Side-chain changes in a minibinder for a 2'-5' RNA ligase family protein

The target, a 2'-5' RNA ligase family protein from Mycobacteriales: MAHSVEFLLDDACDQHIREQWAALADAGLPSAADVRSATNRPHITAIAATRISPEIDTALGTVAMRLPIRVTLGDVVVFGRGARRVLARLIVPSSELLSIHASIVRAGAVHTADRHGQESLFAHTRPGSWTAHITVARRIRLDEIGRALETLDSVHSADTDSATITAVRRWDGDAKVDHVIAGRSC

The starting binder, 68 residues long: GLAISRDTVNIASVFFEDNPDFDDEERKEGLMERLESYFDFLGIDVEDDEELEEELERLAEELIERLR

The two are predicted to dock like this:
């Protein structure tokens, strides 16, 4: 299964996204809250790969010294094709966000290499192809999207759109565990 | 459609090298599961879509033959 490196949000943003998740679930819509795992939480995927060596954690610790960084949550975006889609909150692609992401990719790509030295970093997480987002729902039908947007609006407050990335985590999709590396002055 | 790419070749190669004793049916089943997870990461939900599920199966068969 896939491995990832993910940005984590400050507690207030984390709570607000979970409130959006709960609102969708309460409305009987698909929600990111439907994942029942102790590690399930709001996050921004920075890289994804077939495999990531734990040796990446030293490089992640170095990049995490640039945290915290401020981000702005944008509008809801729709990903995917076919009958069921992903809804996510866009993260505004500021220069600082794009810079720290490029640093993670530059330092981390070697740790995605297979037995032959071939890097397994997924193309959609490379600089230039990366759309930063926080997923709020997966598997949402096209005819449910309008109601989902109304539901998200009903719990949205503009003062929740200013947030901070405070930590990085590595997700091991085979062992189903995470490893969190906090930024400066955790 | 769902097509061979650098990512899907890498996923298949790693899976087959990790499981050298799998027969063709085990290779196909395990690869389809991994490819489904990959496409889900991209926002492409294969589950409950017969057309996408058929595309996924054809992709897995193609990768097995390519990497045989």
């Amino acid at each position: 299964m896939a491995h990832s490196v993910e940005f984590l949000l400050d507690d207030a943003c984390d709570q607000h996204i979970r409130e959006q998740w709960a609102a969708l679930a309460d409305a009987g819509l698909p929600s990111a809250a439907d994942v029942r795992s102790a590690t399930n939480r709001p996050h921004i995927t920075a890289i994804a790969a077939t495999r990531i060596s734990p040796e990446i954690d030293t490089a992640l610790g170095t990049v995490a010294m640039r945290l915290p960084i401020r981000v702005t949550l944008g509008d809801v975006v729709v990903f995917g094709r076919g009958a069921r889609r992903v809804l996510a909150r866009l993260i505004v692609p500021s220069s600082e966000l794009l810079s720290i992401h490029a640093s993670i990719v530059r330092a981390g790509a070697v740790h995605t290499a297979d037995r032959h030295g071939q890097e397994s970093l997924f193309a959609h997480t490379r600089p230039g192809s990366w759309t930063a987002h926080i997923t709020v729902a997966r598997r949402i039908r096209l005819d449910e999207i309008g109601r989902a947007l109304e539901t998200l609006d009903s719990v949205h407050s503009a003062d929740t759109d200013s947030a901070t990335i405070t930590a990085v985590r590595r997700w091991d999709g085979d062992a189903k565990v995470d490893h969190v590396i906090a930024g400066r002055s955790c | 459609g769902l097509a061979i790419s650098r990512d899907t070749v890498n996923i298949a190669s790693v899976f087959f090298e990790d499981n050298p004793d799998f027969d063709d049916e085990e290779r196909k089943e395990g690869l389809m599961e991994r490819l489904e997870s990959y496409f889900d990461f991209l926002g492409i939900d294969v589950e409950d879509d017969e057309e996408l599920e058929e595309e996924l199966e054809r992709l897995a068969e193609e990768l097995i033959e390519r990497l045989r």

The binder's first helix lies along target Thr50, Arg51 and the loop running from Arg115 to His124. Its second helix also meets target Phe122, and the loop leading to its third helix approaches target Arg81, Arg84 and Arg139. All structures and binding effects described here are computed, not measured. Each mutant is made from the baseline, the best design up to that point, and compared with it.

N10S/E17D shortens two side chains in the first helix. Binder Asn10 hydrogen-bonds to target Thr50 and rests on Ser120, while binder Glu17 contacts target Arg115 and His116. The predicted effect is positive, and both swaps enter the baseline. Ser10 keeps the Thr50 bond, and Asp17 forms a salt bridge with Arg115, which binder Asp18 gives up. Binder Ile11 also reaches target Thr50, and binder Arg34 reaches target Met1. The shorter side chains may seat the helix better, though neither can be credited alone.

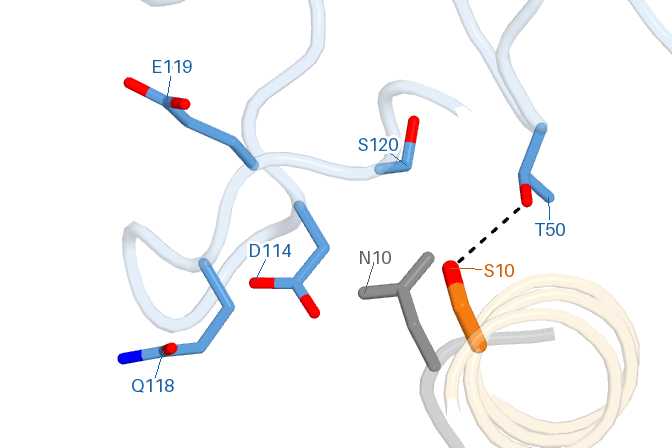
N10S beside target Thr50, Asp114 and Ser120, with the old side chain gray, the new one orange and target residues blue. These views use one predicted model apiece and draw its polar contacts as dashes; the text goes by what most predictions agree on, which may be fewer bonds.

I11L alters a first-helix isoleucine that sits against target Thr50 and Phe122. The modelled interaction gets weaker. Leucine keeps Thr50 but loses Phe122, suggesting that the branching of the side chain matters as well as its hydrophobicity.

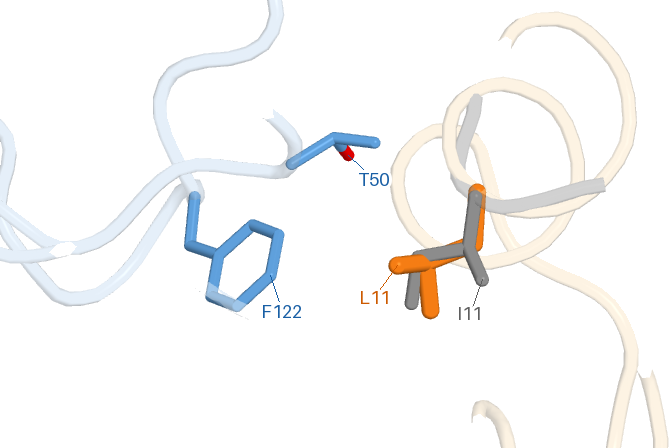
I11L with target Thr50 and Phe122.

R34A/D40E falls in the second helix. Binder Arg34 touches target Met1 and pairs with Asp174; binder Asp40 bonds through its backbone to target Arg138 and pairs with Arg139. This mutant is expected to reduce affinity sharply. Ala34 has no lasting contact, and Glu40 keeps only the backbone bond. Either lost salt bridge could be responsible, and new ones from binder Asp45 and Glu47 to Arg139 do not compensate.

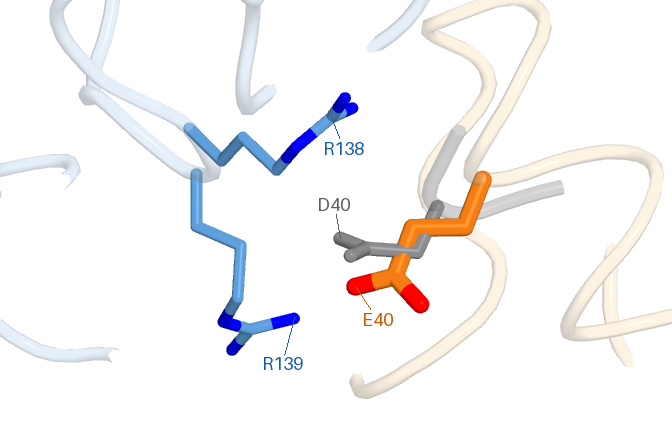
D40E with target Arg138 and Arg139.

Y38V/F41Q replaces two second-helix aromatics: Tyr38, which lies on target Phe122, and Phe41, which lies on target Thr45, Ala48 and His124. By the model, the mutant is far less likely to bind, and it has no reliable placement. A small valine and a polar glutamine probably cannot cover the surface the rings did, although their effects are not separated.

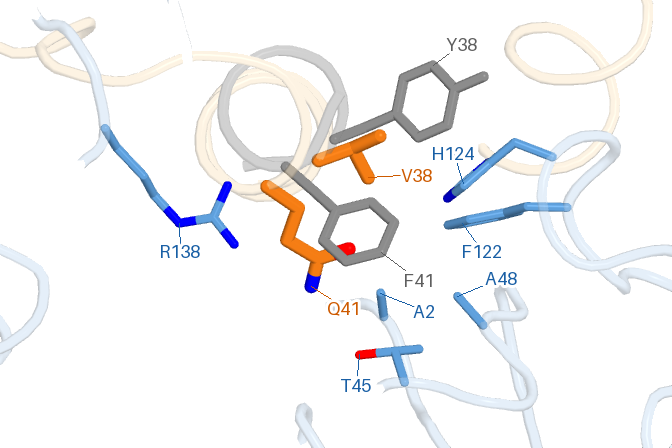
Y38V/F41Q overlaid on the baseline's pose, with target Thr45, Ala48, Phe122 and His124.

G43K adds a side chain in the binder's loop, where Gly43 makes a backbone-to-backbone hydrogen bond with target Arg81. The predicted effect is negative. Lysine reaches target Phe79, Val86 and His133, but brings its positive charge close to Arg138, and binder Asp45 loses its own backbone bond to Arg81. Repulsion and a disturbed loop may outweigh the added contact.

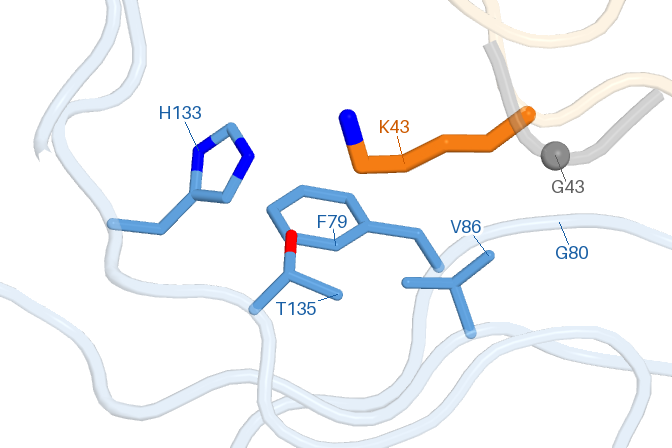
G43K with target Phe79, Val86 and His133.

D7W changes a first-helix aspartate that leans on target Phe122 and hydrogen-bonds to the backbone of Ala123. The modelled interaction gets much weaker, with no dependable docking. Tryptophan is bulky and cannot accept a hydrogen bond as a carboxylate does, which may explain the loss.

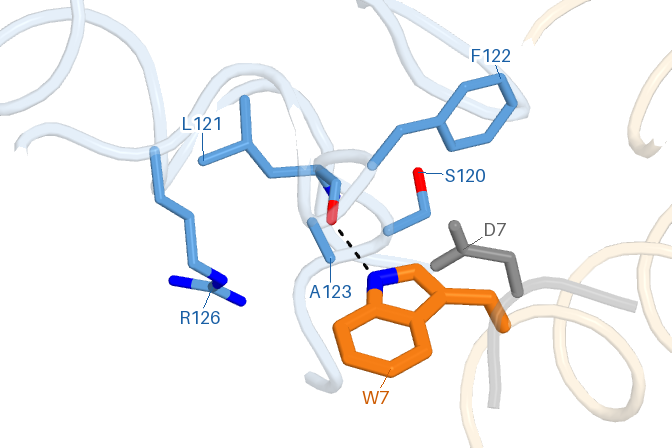
D7W with target Phe122, Ala123 and Arg126.

S10H/R34L swaps binder Ser10, bonded to target Thr50, and binder Arg34, the partner of target Met1 and Asp174. A large drop in affinity is expected. The model cannot position this mutant with confidence. Histidine may crowd the space by Thr50, and leucine cannot form a salt bridge; either could be at fault.

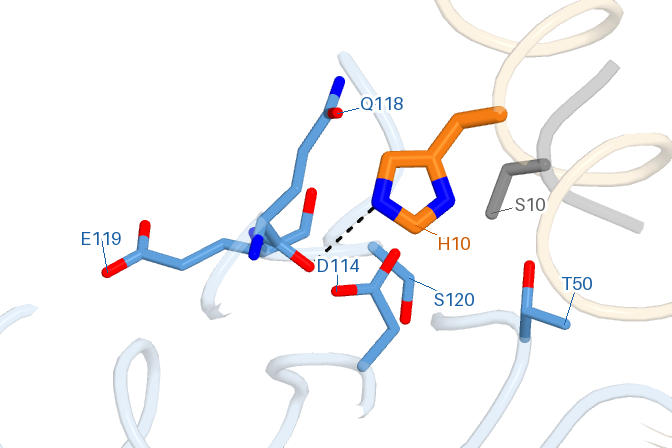
S10H with target Thr50, Glu119 and Ser120.

D48S removes a charge from the binder's loop, at a residue that only grazes target Arg84. The mutant is less likely to bind, by the model. Serine grazes Arg84 too, so the contacts do not explain the result. Weaker long-range attraction to the target's arginines is one possibility.

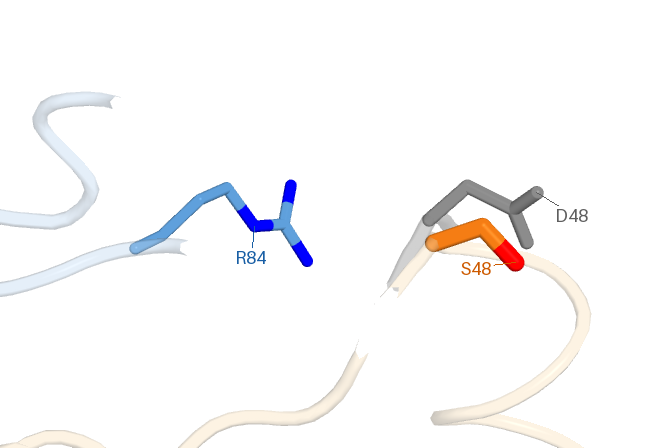
D48S with target Arg84.

S10Y puts an aromatic ring in place of the binder serine that bonds to target Thr50. The predicted effect is strongly negative, and no trustworthy pose emerges. Serine and asparagine both dock here while the histidine and tyrosine mutants do not, suggesting too little room for a ring.

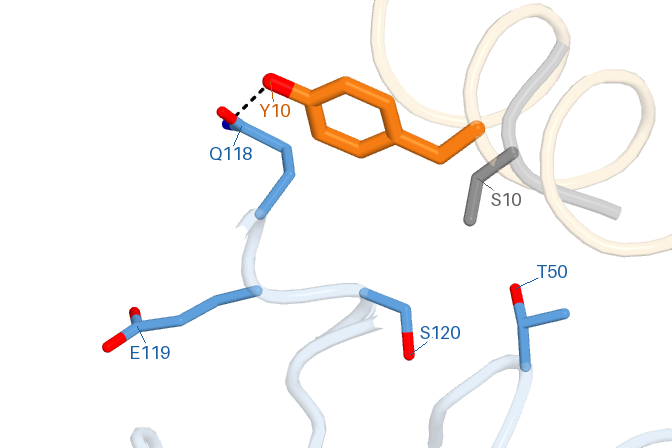
S10Y with target Thr50, Glu119 and Ser120.

D7Q/L52W changes binder Asp7, which meets target Phe122 and the Ala123 backbone, and third-helix Leu52, which just brushes target Arg84 and Arg139. The modelled interaction weakens greatly, leaving the binder's position uncertain. As with D7W, the short carboxylate is gone, but the bulk of Trp52 could also disturb the binder.

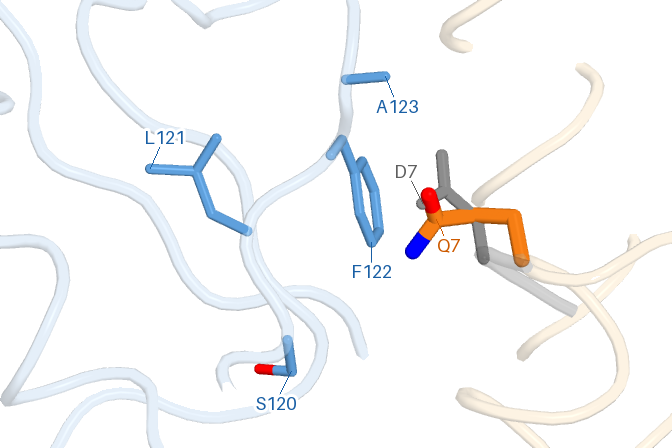
D7Q with target Ser120, Leu121, Phe122 and Ala123.

F41Y/D49Y introduces two tyrosines. Binder Phe41 rests on target Thr45, Ala48 and His124, and Asp49, in the third helix, forms salt bridges with target Arg84 and Arg139. The pair is expected to reduce affinity substantially. Tyr41 gains hydrogen bonds to His124 and, through its backbone, Arg138, but leaves Thr45. Tyr49 holds no persistent contact. The lost salt bridges are a plausible cause, though the added hydroxyl at 41 may also cost something.

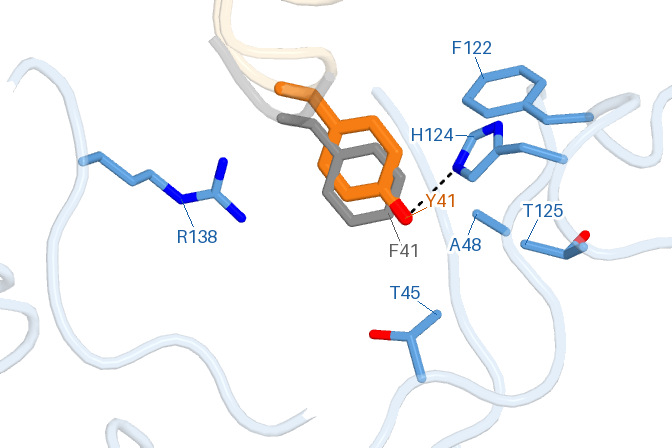
F41Y with target Thr45, Ala48, His124 and Arg138.

R34Q neutralizes the binder arginine that touches target Met1 and pairs with Asp174. By the model, binding becomes much less likely. Glutamine still meets Met1, but the salt bridge disappears and the binder shifts, pulling its Ile11 off target Thr50 and its Glu36 off target Arg139. This single swap suggests that the arginine helps set the whole pose, and it may account for part of the losses with R34A/D40E and S10H/R34L.

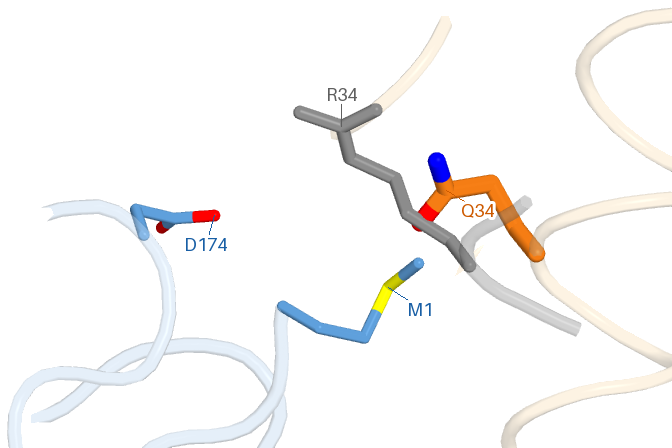
R34Q with target Met1 and Asp174.

I44F/D48I changes two binder loop residues that lightly touch the target, Ile44 at Arg81 and Asp48 at Arg84. The predicted effect is large and negative, with no convincing docked arrangement. As in D48S, a negative charge is lost near the arginines, and the larger hydrophobic groups may also reshape the loop.

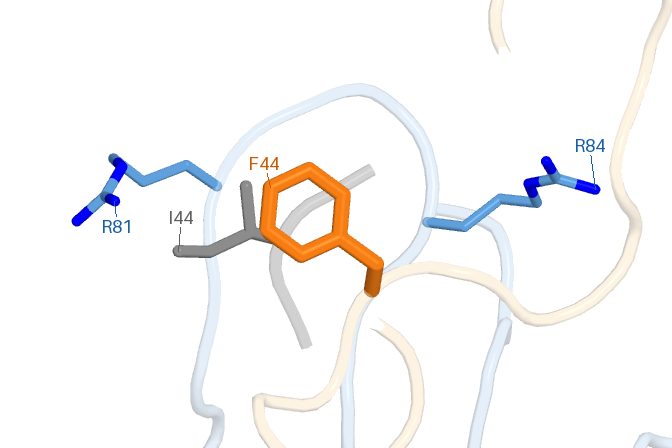
I44F overlaid on the baseline's pose, with target Arg81 and Arg84.

V14F enlarges a first-helix valine that sits on target Thr50. The modelled interaction gets stronger, and Phe14 joins Ser10 and Asp17 in the baseline. The ring keeps Thr50 and extends to target Arg51, Asp114 and Ser120, apparently filling space that valine leaves open. Farther away, binder Asp45 and Val46 gain hydrogen bonds to the target backbone at Arg84 and Ala83, while binder Glu36 loses its salt bridge to target Arg139.

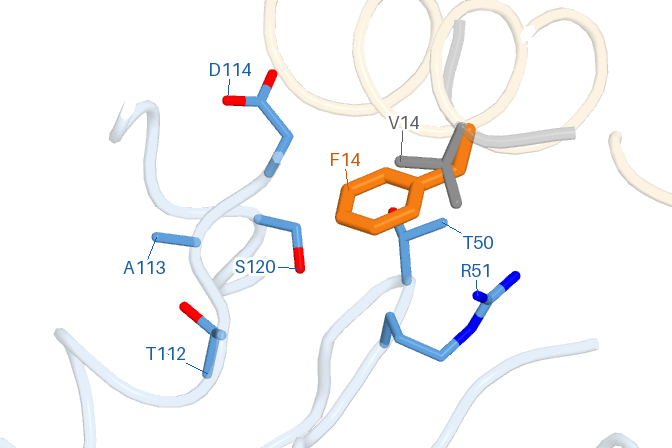
V14F with target Thr50, Arg51, Asp114 and Ser120.

R27K/R34Y alters two second-helix arginines. Arg27 has no regular partner on the target, and Arg34 in this baseline touches target Met1 without a steady Asp174 salt bridge. Affinity is expected to fall steeply. Lys27 stays out of contact, while Tyr34 keeps Met1 and hydrogen-bonds to Asp174. The binder's loop gains salt bridges, but its Asp45 loses the backbone bond to target Arg81. These contacts offer no clear explanation, though the result fits the other mutants lacking a positive charge at 34.

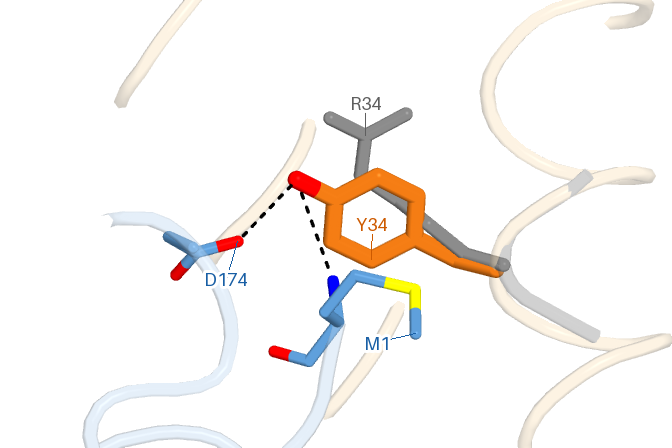
R34Y with target Met1 and Asp174.

D45F replaces a binder loop aspartate that bonds to the target backbone at Arg81 and Arg84, lies against Gly82 and pairs with the Arg84 side chain. The predicted effect is negative. Phenylalanine spreads over target Arg84, Arg85, Val86 and Arg139, but makes none of those polar bonds, and binder Gly43 loses its link to Arg81. Broader packing seems a poor trade for bonds that hold the loop in place.

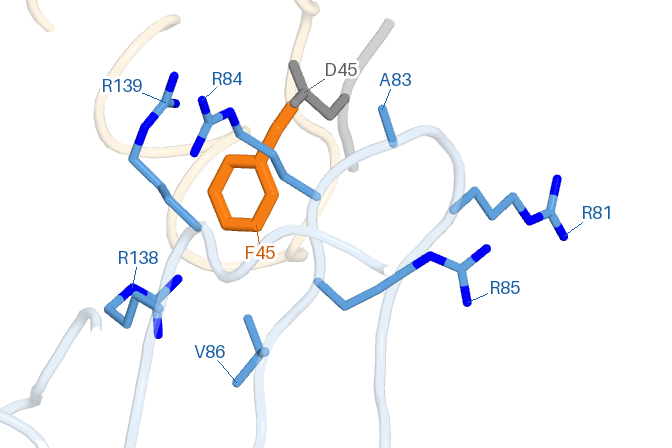
D45F with target Arg81, Arg84, Arg85, Val86 and Arg139.

R34Y/D45F combines swaps at binder Arg34, on target Met1, and binder Asp45, bonded to target Arg81 and Arg84. The modelled interaction is far weaker than the baseline's. Tyr34 again bonds to target Asp174, and Phe45 covers much the same patch as before, plus Arg138. The loss exceeds that of D45F alone, which points to a separate cost for R34Y despite its hydrogen bond.

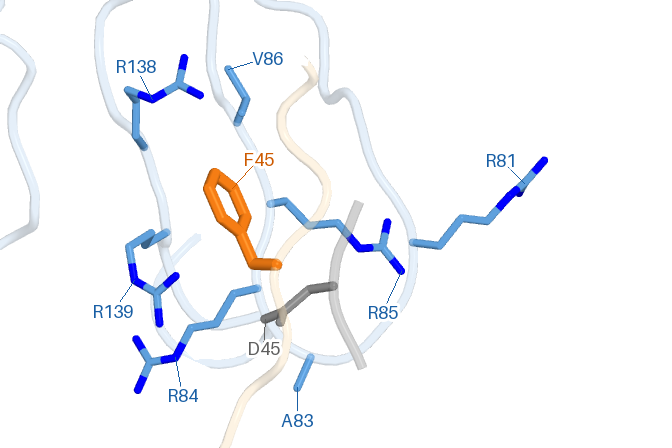
D45F in the double mutant, with target Arg84, Arg85, Val86, Arg138 and Arg139.

The best design overall carries N10S/V14F/E17D. It has a confidently modelled interface and is predicted to bind much better than the starting binder.

Its sequence: GLAISRDTVSIASFFFDDNPDFDDEERKEGLMERLESYFDFLGIDVEDDEELEEELERLAEELIERLR

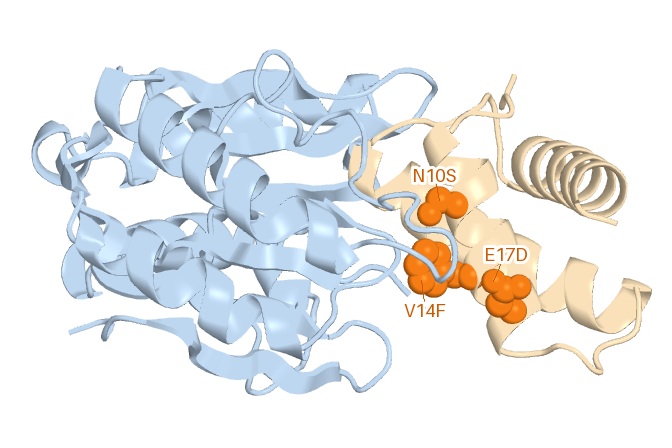
The final complex, with the target pale blue, the binder pale orange and side chains that differ from the start as orange spheres.

Along the binder's first helix, the predictions favor aspartate at 7 for the target's Ala123 backbone, a small hydrogen-bonding residue at 10 for Thr50, and isoleucine at 11 between Thr50 and Phe122. They favor phenylalanine at 14 to fill the space by target Arg51 and Asp114. Aspartate at 17, opposite target Arg115, is supported only together with Ser10.

In the second helix, they favor arginine at 34, near target Met1 and Asp174, and the aromatic pair at 38 and 41 around target Phe122, though that pair's evidence comes from double mutants. Facing the target's arginines, they favor glycine at 43 and aspartates at 45 and 48, and probably at 40 and 49. The changes to avoid, by the model, are rings at 7 or 10, a neutral residue at 34, and added positive charge or lost carboxylates in the loop, even when the replacement touches more of the target.